Replacements in an antibody Fv against an RCK C-terminal domain-containing protein

Target, RCK C-terminal domain-containing protein: MRVPAPADGLGWSRLLTWLGCAGRPKGAHGLVEVATPGGPAVAAPGDWIVLSAGGDYHVAVVPQPSGRAS

Starting Fv, numbered sequentially along each chain: VH: QVQLKESGPGLVAPSQSLSITCTVSGFSLSDYSINWVRQPPEKGLEWLGMIEEDGDTLYNSALKSRLSITKDNSKSQVFLKMNSLQTDDTARYYCAMGSSEDGGSYWGQGTLVTVSA VL: NIMMTQSPSSLAVSAGEKVTMSCKSSQSVFFELMNVNFLAWYQQKPGQSPKLLIYWASTRLSGVPDRFTGSGSGTDFTLTINSVQTEDLAVYYCHQNLEGVTFGGGTKLEIK

This is the structural model for those sequences.
């Protein structure tokens, strides 16, 4: 599931319902902390959170192309 | 460059169905949801519904019985169908990606649909 | 369904004056899990599509002038324009997206 834009209330409700206890919003920047096998990981808007067949969550960070060197 | 463009019939007779196509570019429909919003002439905005990245839909409860939103990710197109049109369905119809991760909001220019006998 | 009520429906001011407009929701738009209000303000200039100005009640979108200030919590919200410019001629809509999506009826701002 993709982390929604900060302003997307329906998207955040859907994501946090899907994550349940595994997800915890982090402050006013639209970040979410996700419980993973390697410990807590932070996902930002545009990142993907993947649920494996074993029931574990993982964060796939998407590189940011805008305004920054690639 | 994110762009959305609506294409509709212009004029529709009462009791007929409306079909509008939203063609998007600069992003994938598998990554973003799309909203439909209408605006009658010189009146306010009314949300119609949305289609999510995975194809799930949510509709305005007052209009739900008349609405269908579908998409084709491979064609970058989202489709709005509305049944049983009446003259008070005359409006400019928009498709929109509400906000992106960089804080932008992206709307099409809208397409005018007139329901007249 | 969450209903959104805006007031006034219209107002006219001179350039440089301060403008305040109200948005009230029938139910709280506060999302406890994130500690934010899913309340946004849109600007629609004549002949244009709506543009997002403010989200989370008070957070300005990048590029929005600082004369636009959003405030309020729960069910009562305010948009303030501290020194109105001629280019601010528009209809302003509040919007909730906590449960479905609902727009307010709009406040039309005219410049004398």
């Amino acid at each position: 599931m993709r982390v929604p834009a900060p302003a997307d209330g329906l998207g955040w409700s859907r994501l946090l319902t899907w994550l349940g206890c595994a997800g915890r919003p982090k402050g006013a920047h639209g970040l979410v902390e996700v419980a993973t096998p390697g410990g807590p990981a932070v996902a930002a808007p545009g990142d993907w959170i993947v649920l494996s067949a074993g029931g574990d969550y993982h964060v796939a960070v998407v590189p940011q192309p805008s305004g920054r060197a690639s | 460059q994110v762009q959305l463009k609506e294409s509709g019939p212009g004029l529709v007779a009462p009791s007929q169905s409306l079909s509008i196509t939203c063609t998007v570019s600069g992003f994938s429909l598998s990554d973003y949801s799309i909203n439909w919003v209408r605006q009658p002439p010189e009146k306010g905005l009314e949300w119609l519904g949305m289609i999510e990245e995975d194809g799930d839909t949510l509709y305005n409860s007052a209009l739900k019985s008349r609405l269908s939103i579908t998409k084709d990710n491979s064609k970058s197109q989202v489709f709005l169908k509305m049944n049983s049109l009446q003259t008070d369905d005359t409006a400019r119809y928009y498709c929109a990606m509400g906000s992106s991760e960089d804080g932008g909001s992206y709307w099409g220019q809208g397409t005018l649909v007139t329901v007249s006998a | 369904n969450i209903m959104m009520t805006q007031s006034p429906s219209s107002l006219a001011v001179s350039a440089g004056e301060k403008v305040t407009m109200s948005c009230k929701s029938s139910q709280s738009v506060f999302f406890e899990l994130m500690n934010v209000n899913f309340l946004a303000w849109y600007q629609q200039k004549p002949g244009q599509s709506p543009k997002l100005l403010i989200y989370w009640a008070s957070t300005r979108l990048s590029g929005v002038p600082d004369r636009f200030t959003g405030s309020g919590s729960g069910t009562d919200f305010t948009l303030t324009i501290n020194s109105v410019q001629t280019e601010d001629l528009a209809v302003y809509y509040c919007h909730q997206n906590l449960e479905g999506v609902t727009f307010g009826g709009g406040t039309k701002l005219e410049i004398k």

All structures and binding effects described here are computed, and nothing has been measured.

1. The first mutant combines heavy-chain E53Q and L58Y, both in CDR-H2, and is disfavored by the calculation. Heavy-chain E53 forms a salt bridge with target R14, whereas the neutral Q53 holds no lasting contact. Heavy-chain L58 rests against target L10, but Y58 instead lies against R14 and hydrogen-bonds to it, and heavy-chain D56 gains a salt bridge to the same arginine. These gains apparently fail to repay the losses, though neither replacement can be blamed alone. The starting design remains the template, the best design so far and the basis of the next mutant.

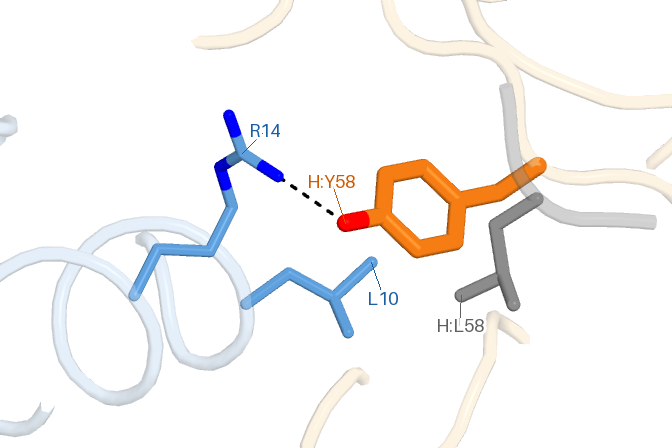
Heavy-chain L58Y beside target L10 and R14, with the old side chain in gray, the new one in orange and target residues in blue. Only one of the repeated predictions is pictured each time, with dashes for its possible hydrogen bonds; a bond that most other predictions lack is treated as absent in the text.

2. Heavy-chain G98H, in CDR-H3, is favored by the calculation and becomes the template. Glycine makes no persistent contact here, while histidine lies against target A7 and D8, probably filling space that was empty. Elsewhere, heavy-chain D31 reaches target R2, heavy-chain M50 meets target L10, and heavy-chain S100 hydrogen-bonds to the backbone of target A5. In exchange, heavy-chain E101 leaves target P45 and G46, and light-chain F38 leaves target D8.

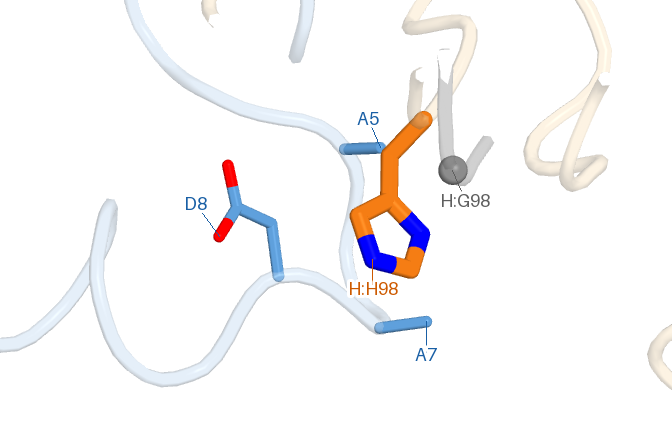
Heavy-chain G98H with target A5, A7 and D8.

3. The calculation favors light-chain L33K, in CDR-L1, and this mutant is the new template. Leucine and lysine both touch target L16, which suits the hydrocarbon stem of lysine. Light-chain N97 gains contact with target G9, and light-chain F38 loses target W12. Lysine may suit a partly exposed site by keeping the nonpolar contact while offering its charge to water, but the contacts do not clearly explain the gain.

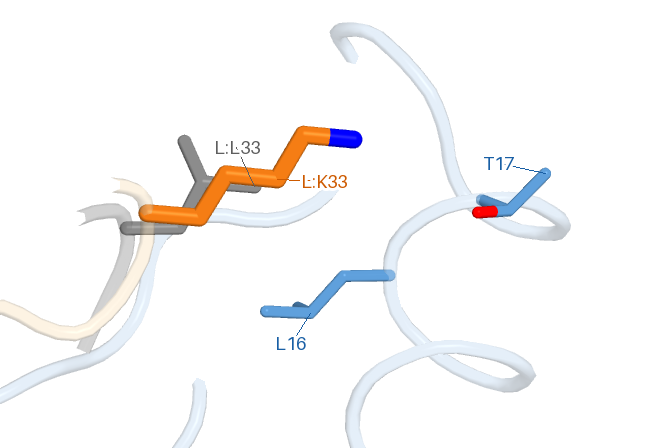
Light-chain L33K with target L16 and T17.

4. Heavy-chain H98G restores the original glycine and is disfavored. The contacts from this position to target A7 and D8 disappear. Light-chain F38 picks up those residues along with target W12, but heavy-chain S100 loses target P45, and light-chain N97 and V101 lose their packing against target G9 and L10, respectively. The reversal supports the value of the histidine side chain, which stays in the template.

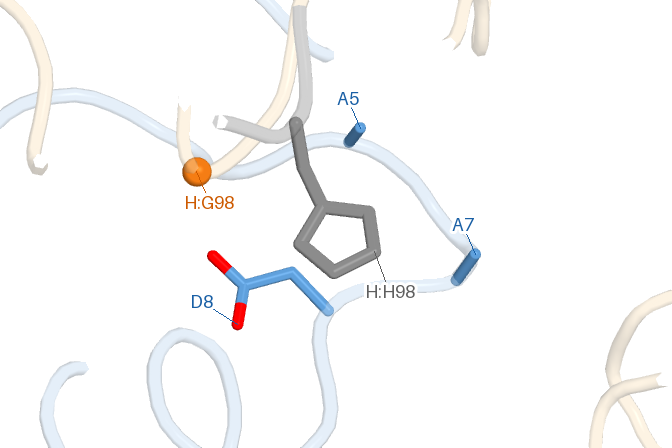
Heavy-chain H98G with target A5, A7 and D8.

5. With heavy-chain S99T, in CDR-H3, the mutant is disfavored by the calculation. Serine and threonine both only graze target A5, so the contacts do not account for the result. The template keeps heavy-chain S99.

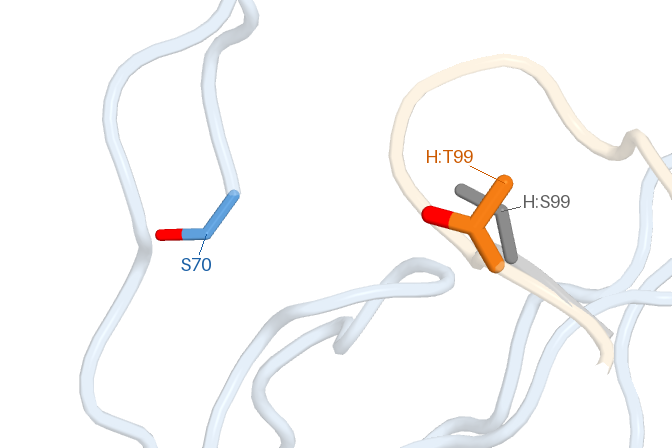
Heavy-chain S99T with target S70.

6. Light-chain Y55W, a framework replacement, is disfavored. Either aromatic ring sits against target P6 and A7, and the larger indole finds no new partner. It may fit this loop less comfortably, although the contacts show no cause. Tyrosine stays in the template.

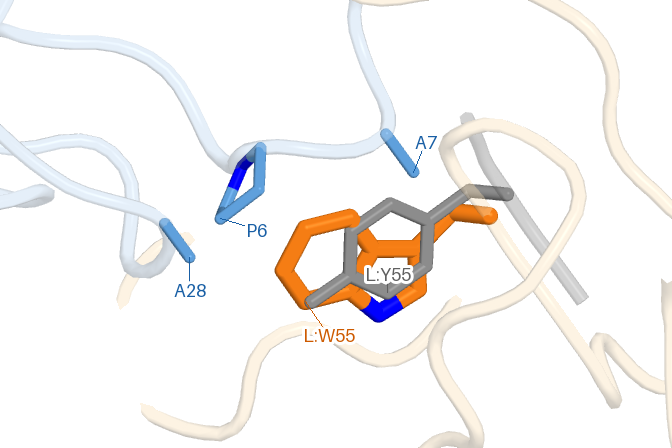
Light-chain Y55W with target P6, A7 and A28.

7. Heavy-chain E52H in CDR-H2 and S99I in CDR-H3 together leave the calculated outcome about unchanged. Heavy-chain H52 still leans on target R14 but lacks the salt bridge made by glutamate. Heavy-chain I99, like serine, only brushes target A5, and light-chain W56 gains contact with target H29. The salt bridge may be dispensable, or its loss may be offset by another change, and this mutant cannot distinguish the two. Neither replacement is carried forward.

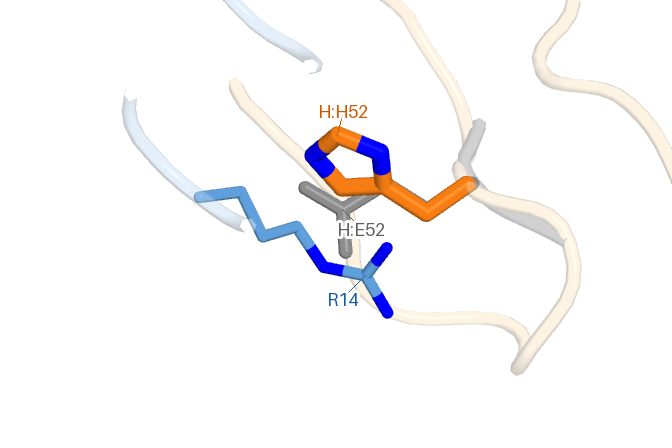
Heavy-chain E52H with target R14.

8. The calculation is essentially indifferent to heavy-chain D31N, in CDR-H1. Aspartate touches target R2 and W48. Asparagine stays against R2 and adds a backbone hydrogen bond to it, but gives up W48. The trade appears roughly even, suggesting that a negative charge here matters little. The template is unchanged.

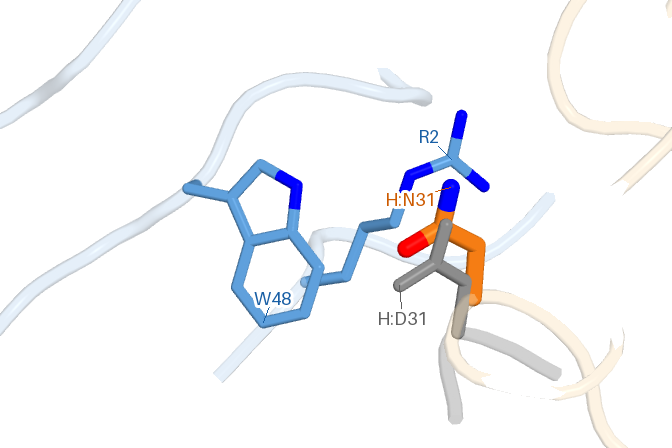
Heavy-chain D31N with target R2 and W48.

9. Light-chain K33D is disfavored by the calculation, so the template retains lysine. Where lysine lies along target L16, aspartate makes only glancing contact with L16 and P25. Light-chain F31 also loses target S13 and light-chain N97 stops packing against target G9, while light-chain F38 regains target W12. A short, charged side chain probably cannot supply the nonpolar surface that both leucine and lysine offer to L16.

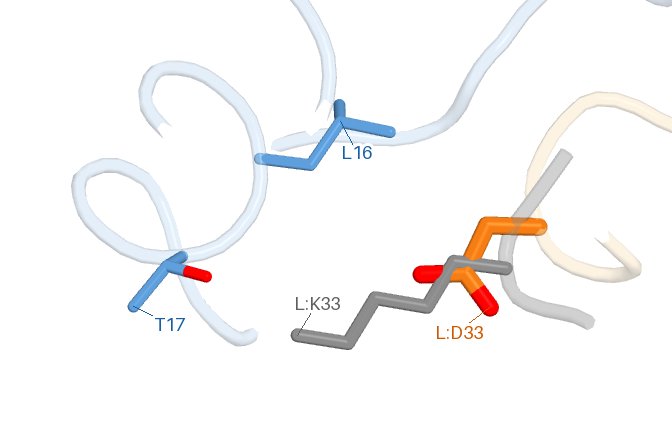
Light-chain K33D with target L16 and T17.

10. Heavy-chain S100A, in CDR-H3, is neither favored nor disfavored. Alanine touches target P45 just as serine does, and light-chain W56 loses target A28 at no evident cost. The serine hydroxyl seems to contribute little in this template, which stays as it is.

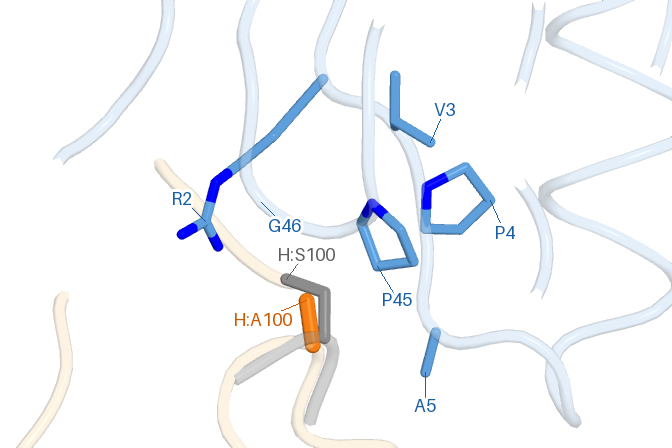
Heavy-chain S100A with target R2, V3, P4, A5, P45 and G46.

11. For heavy-chain D31A, the calculation comes out about level with the template. The packing of aspartate against target R2 and W48 is lost, and alanine makes a backbone hydrogen bond to R2, which needs no particular side chain. Taken with the asparagine mutant, this suggests a tolerant position. Heavy-chain D31 is retained.

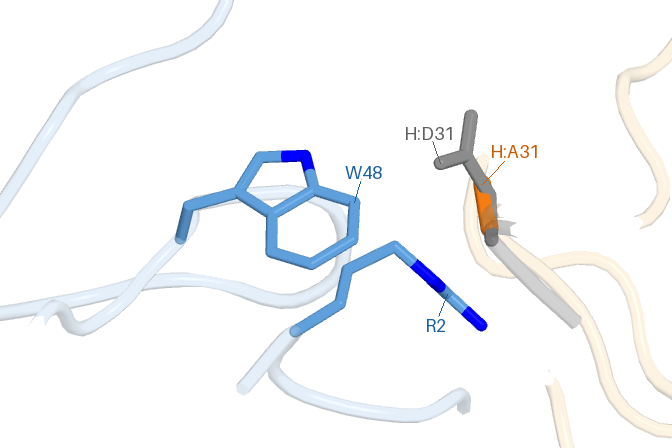
Heavy-chain D31A with target R2 and W48.

12. Light-chain M34L in CDR-L1, paired with light-chain N97Y in CDR-L3, is strongly disfavored. In the template, M34 nestles against the nonpolar target residues W12, L16 and P25. N97 hydrogen-bonds to the backbone of target A7, fits against target G9 and shares a main-chain hydrogen bond with target L10. The mutant cannot be placed reliably on the target, so its contacts are unknown. A bulky tyrosine could crowd this close approach to the target backbone, but the effects of the two replacements cannot be separated here. Both are dropped.

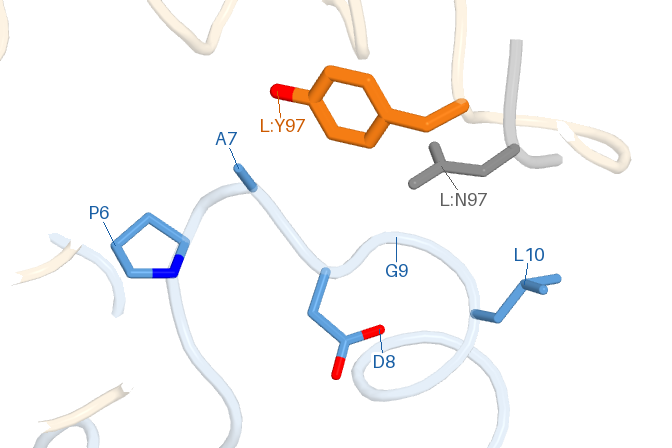
Light-chain N97Y with target P6, A7, D8, G9 and L10.

13. The calculation disfavors light-chain F38I, in CDR-L1. Phenylalanine covers target G9, which isoleucine hardly reaches. Light-chain N97 trades its packing against G9 for a hydrogen bond to that residue's backbone, light-chain F31 gains target W12, and light-chain V101 loses target L10. Glycine leaves the backbone exposed, and a flat ring probably covers it better than a shorter, branched side chain. The template keeps phenylalanine.

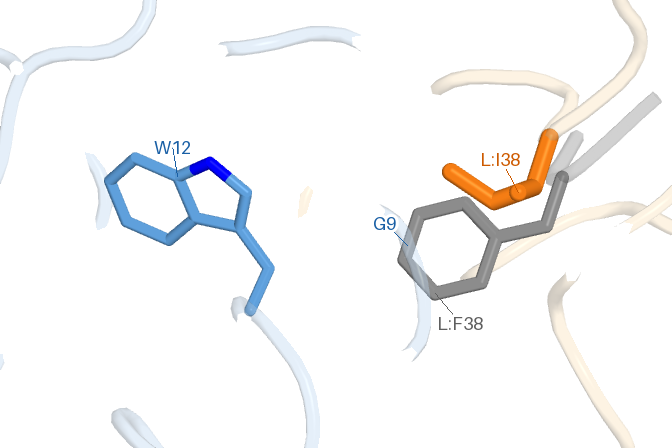
Light-chain F38I with target G9 and W12.

14. On its own, light-chain N97L is strongly disfavored by the calculation. No dependable binding arrangement emerges, so no new contacts can be assigned. Leucine is close to asparagine in size, but its side chain cannot hydrogen-bond to the backbone of target A7. A need for a compact polar group against target A7 to L10 would fit both this result and the tyrosine mutant, while the effect of light-chain M34L remains unknown. Asparagine stays in the template.

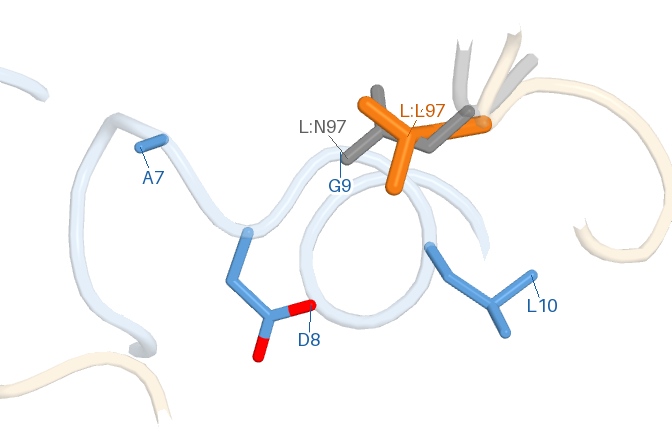
Light-chain N97L with target A7, D8, G9 and L10.

15. The mutant with heavy-chain Y32E in CDR-H1 and E52W in CDR-H2 is favored by the calculation and becomes the template. Heavy-chain Y32 simply rests against target R2, whereas E32 forms a salt bridge with it. Heavy-chain W52 gives up the salt bridge to target R14 but stays against that residue and extends over target L10 and G11. Heavy-chain S100 shifts from target P45 to R2 and makes a main-chain hydrogen bond with target G46, while heavy-chain M50 loses target L10. Both the new charge pair and the broader cover of the target helix are plausible gains, but neither replacement is tested alone.

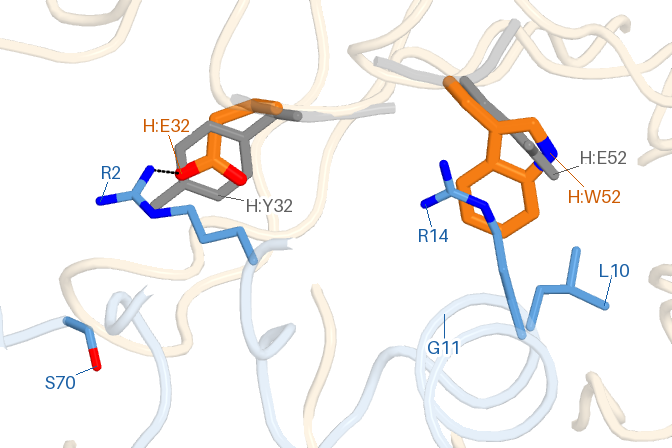
Heavy-chain E52W and Y32E with target R2, L10, G11, R14 and S70.

The best design overall carries heavy-chain Y32E, E52W and G98H with light-chain L33K. The calculation strongly favors it over the starting design, and its interface is predicted with confidence.

Final Fv: VH: QVQLKESGPGLVAPSQSLSITCTVSGFSLSDESINWVRQPPEKGLEWLGMIWEDGDTLYNSALKSRLSITKDNSKSQVFLKMNSLQTDDTARYYCAMHSSEDGGSYWGQGTLVTVSA VL: NIMMTQSPSSLAVSAGEKVTMSCKSSQSVFFEKMNVNFLAWYQQKPGQSPKLLIYWASTRLSGVPDRFTGSGSGTDFTLTINSVQTEDLAVYYCHQNLEGVTFGGGTKLEIK

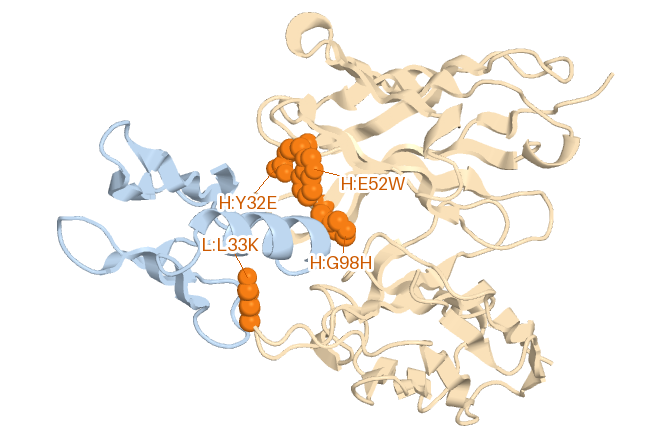
The whole final complex, with the target in pale blue, the binder in pale orange and side chains that differ from the start as orange spheres.

The predictions favor a binder that closely follows the target from P6 to L10, where a loop runs into a helix. The clearest preference is for a compact hydrogen-bonding side chain, asparagine, at light-chain 97. Rings are favored around it: heavy-chain H98 against target A7 and D8, light-chain F38 over target G9, and light-chain Y55 against target P6 and A7. Beside target L16, light-chain 33 does best with lysine, whose long stem supplies nonpolar contact. Light-chain M34 covers the neighboring hydrophobic patch, though its own contribution is not isolated.

The favored design also meets the target's arginines with acidic residues, heavy-chain E32 and E101 at target R2 and heavy-chain E53 and D54 at target R14. Heavy-chain W52 and L58 add nonpolar cover at target L10, with W52 and E32 supported only as a pair. Heavy-chain 31 and 100 tolerate the small replacements tried.

The predictions argue most strongly against leucine at light-chain 97, or tyrosine there combined with light-chain M34L. They also disfavor aspartate at light-chain 33, isoleucine at light-chain 38, tryptophan at light-chain 55, glycine at heavy-chain 98, threonine at heavy-chain 99, and heavy-chain E53Q together with L58Y.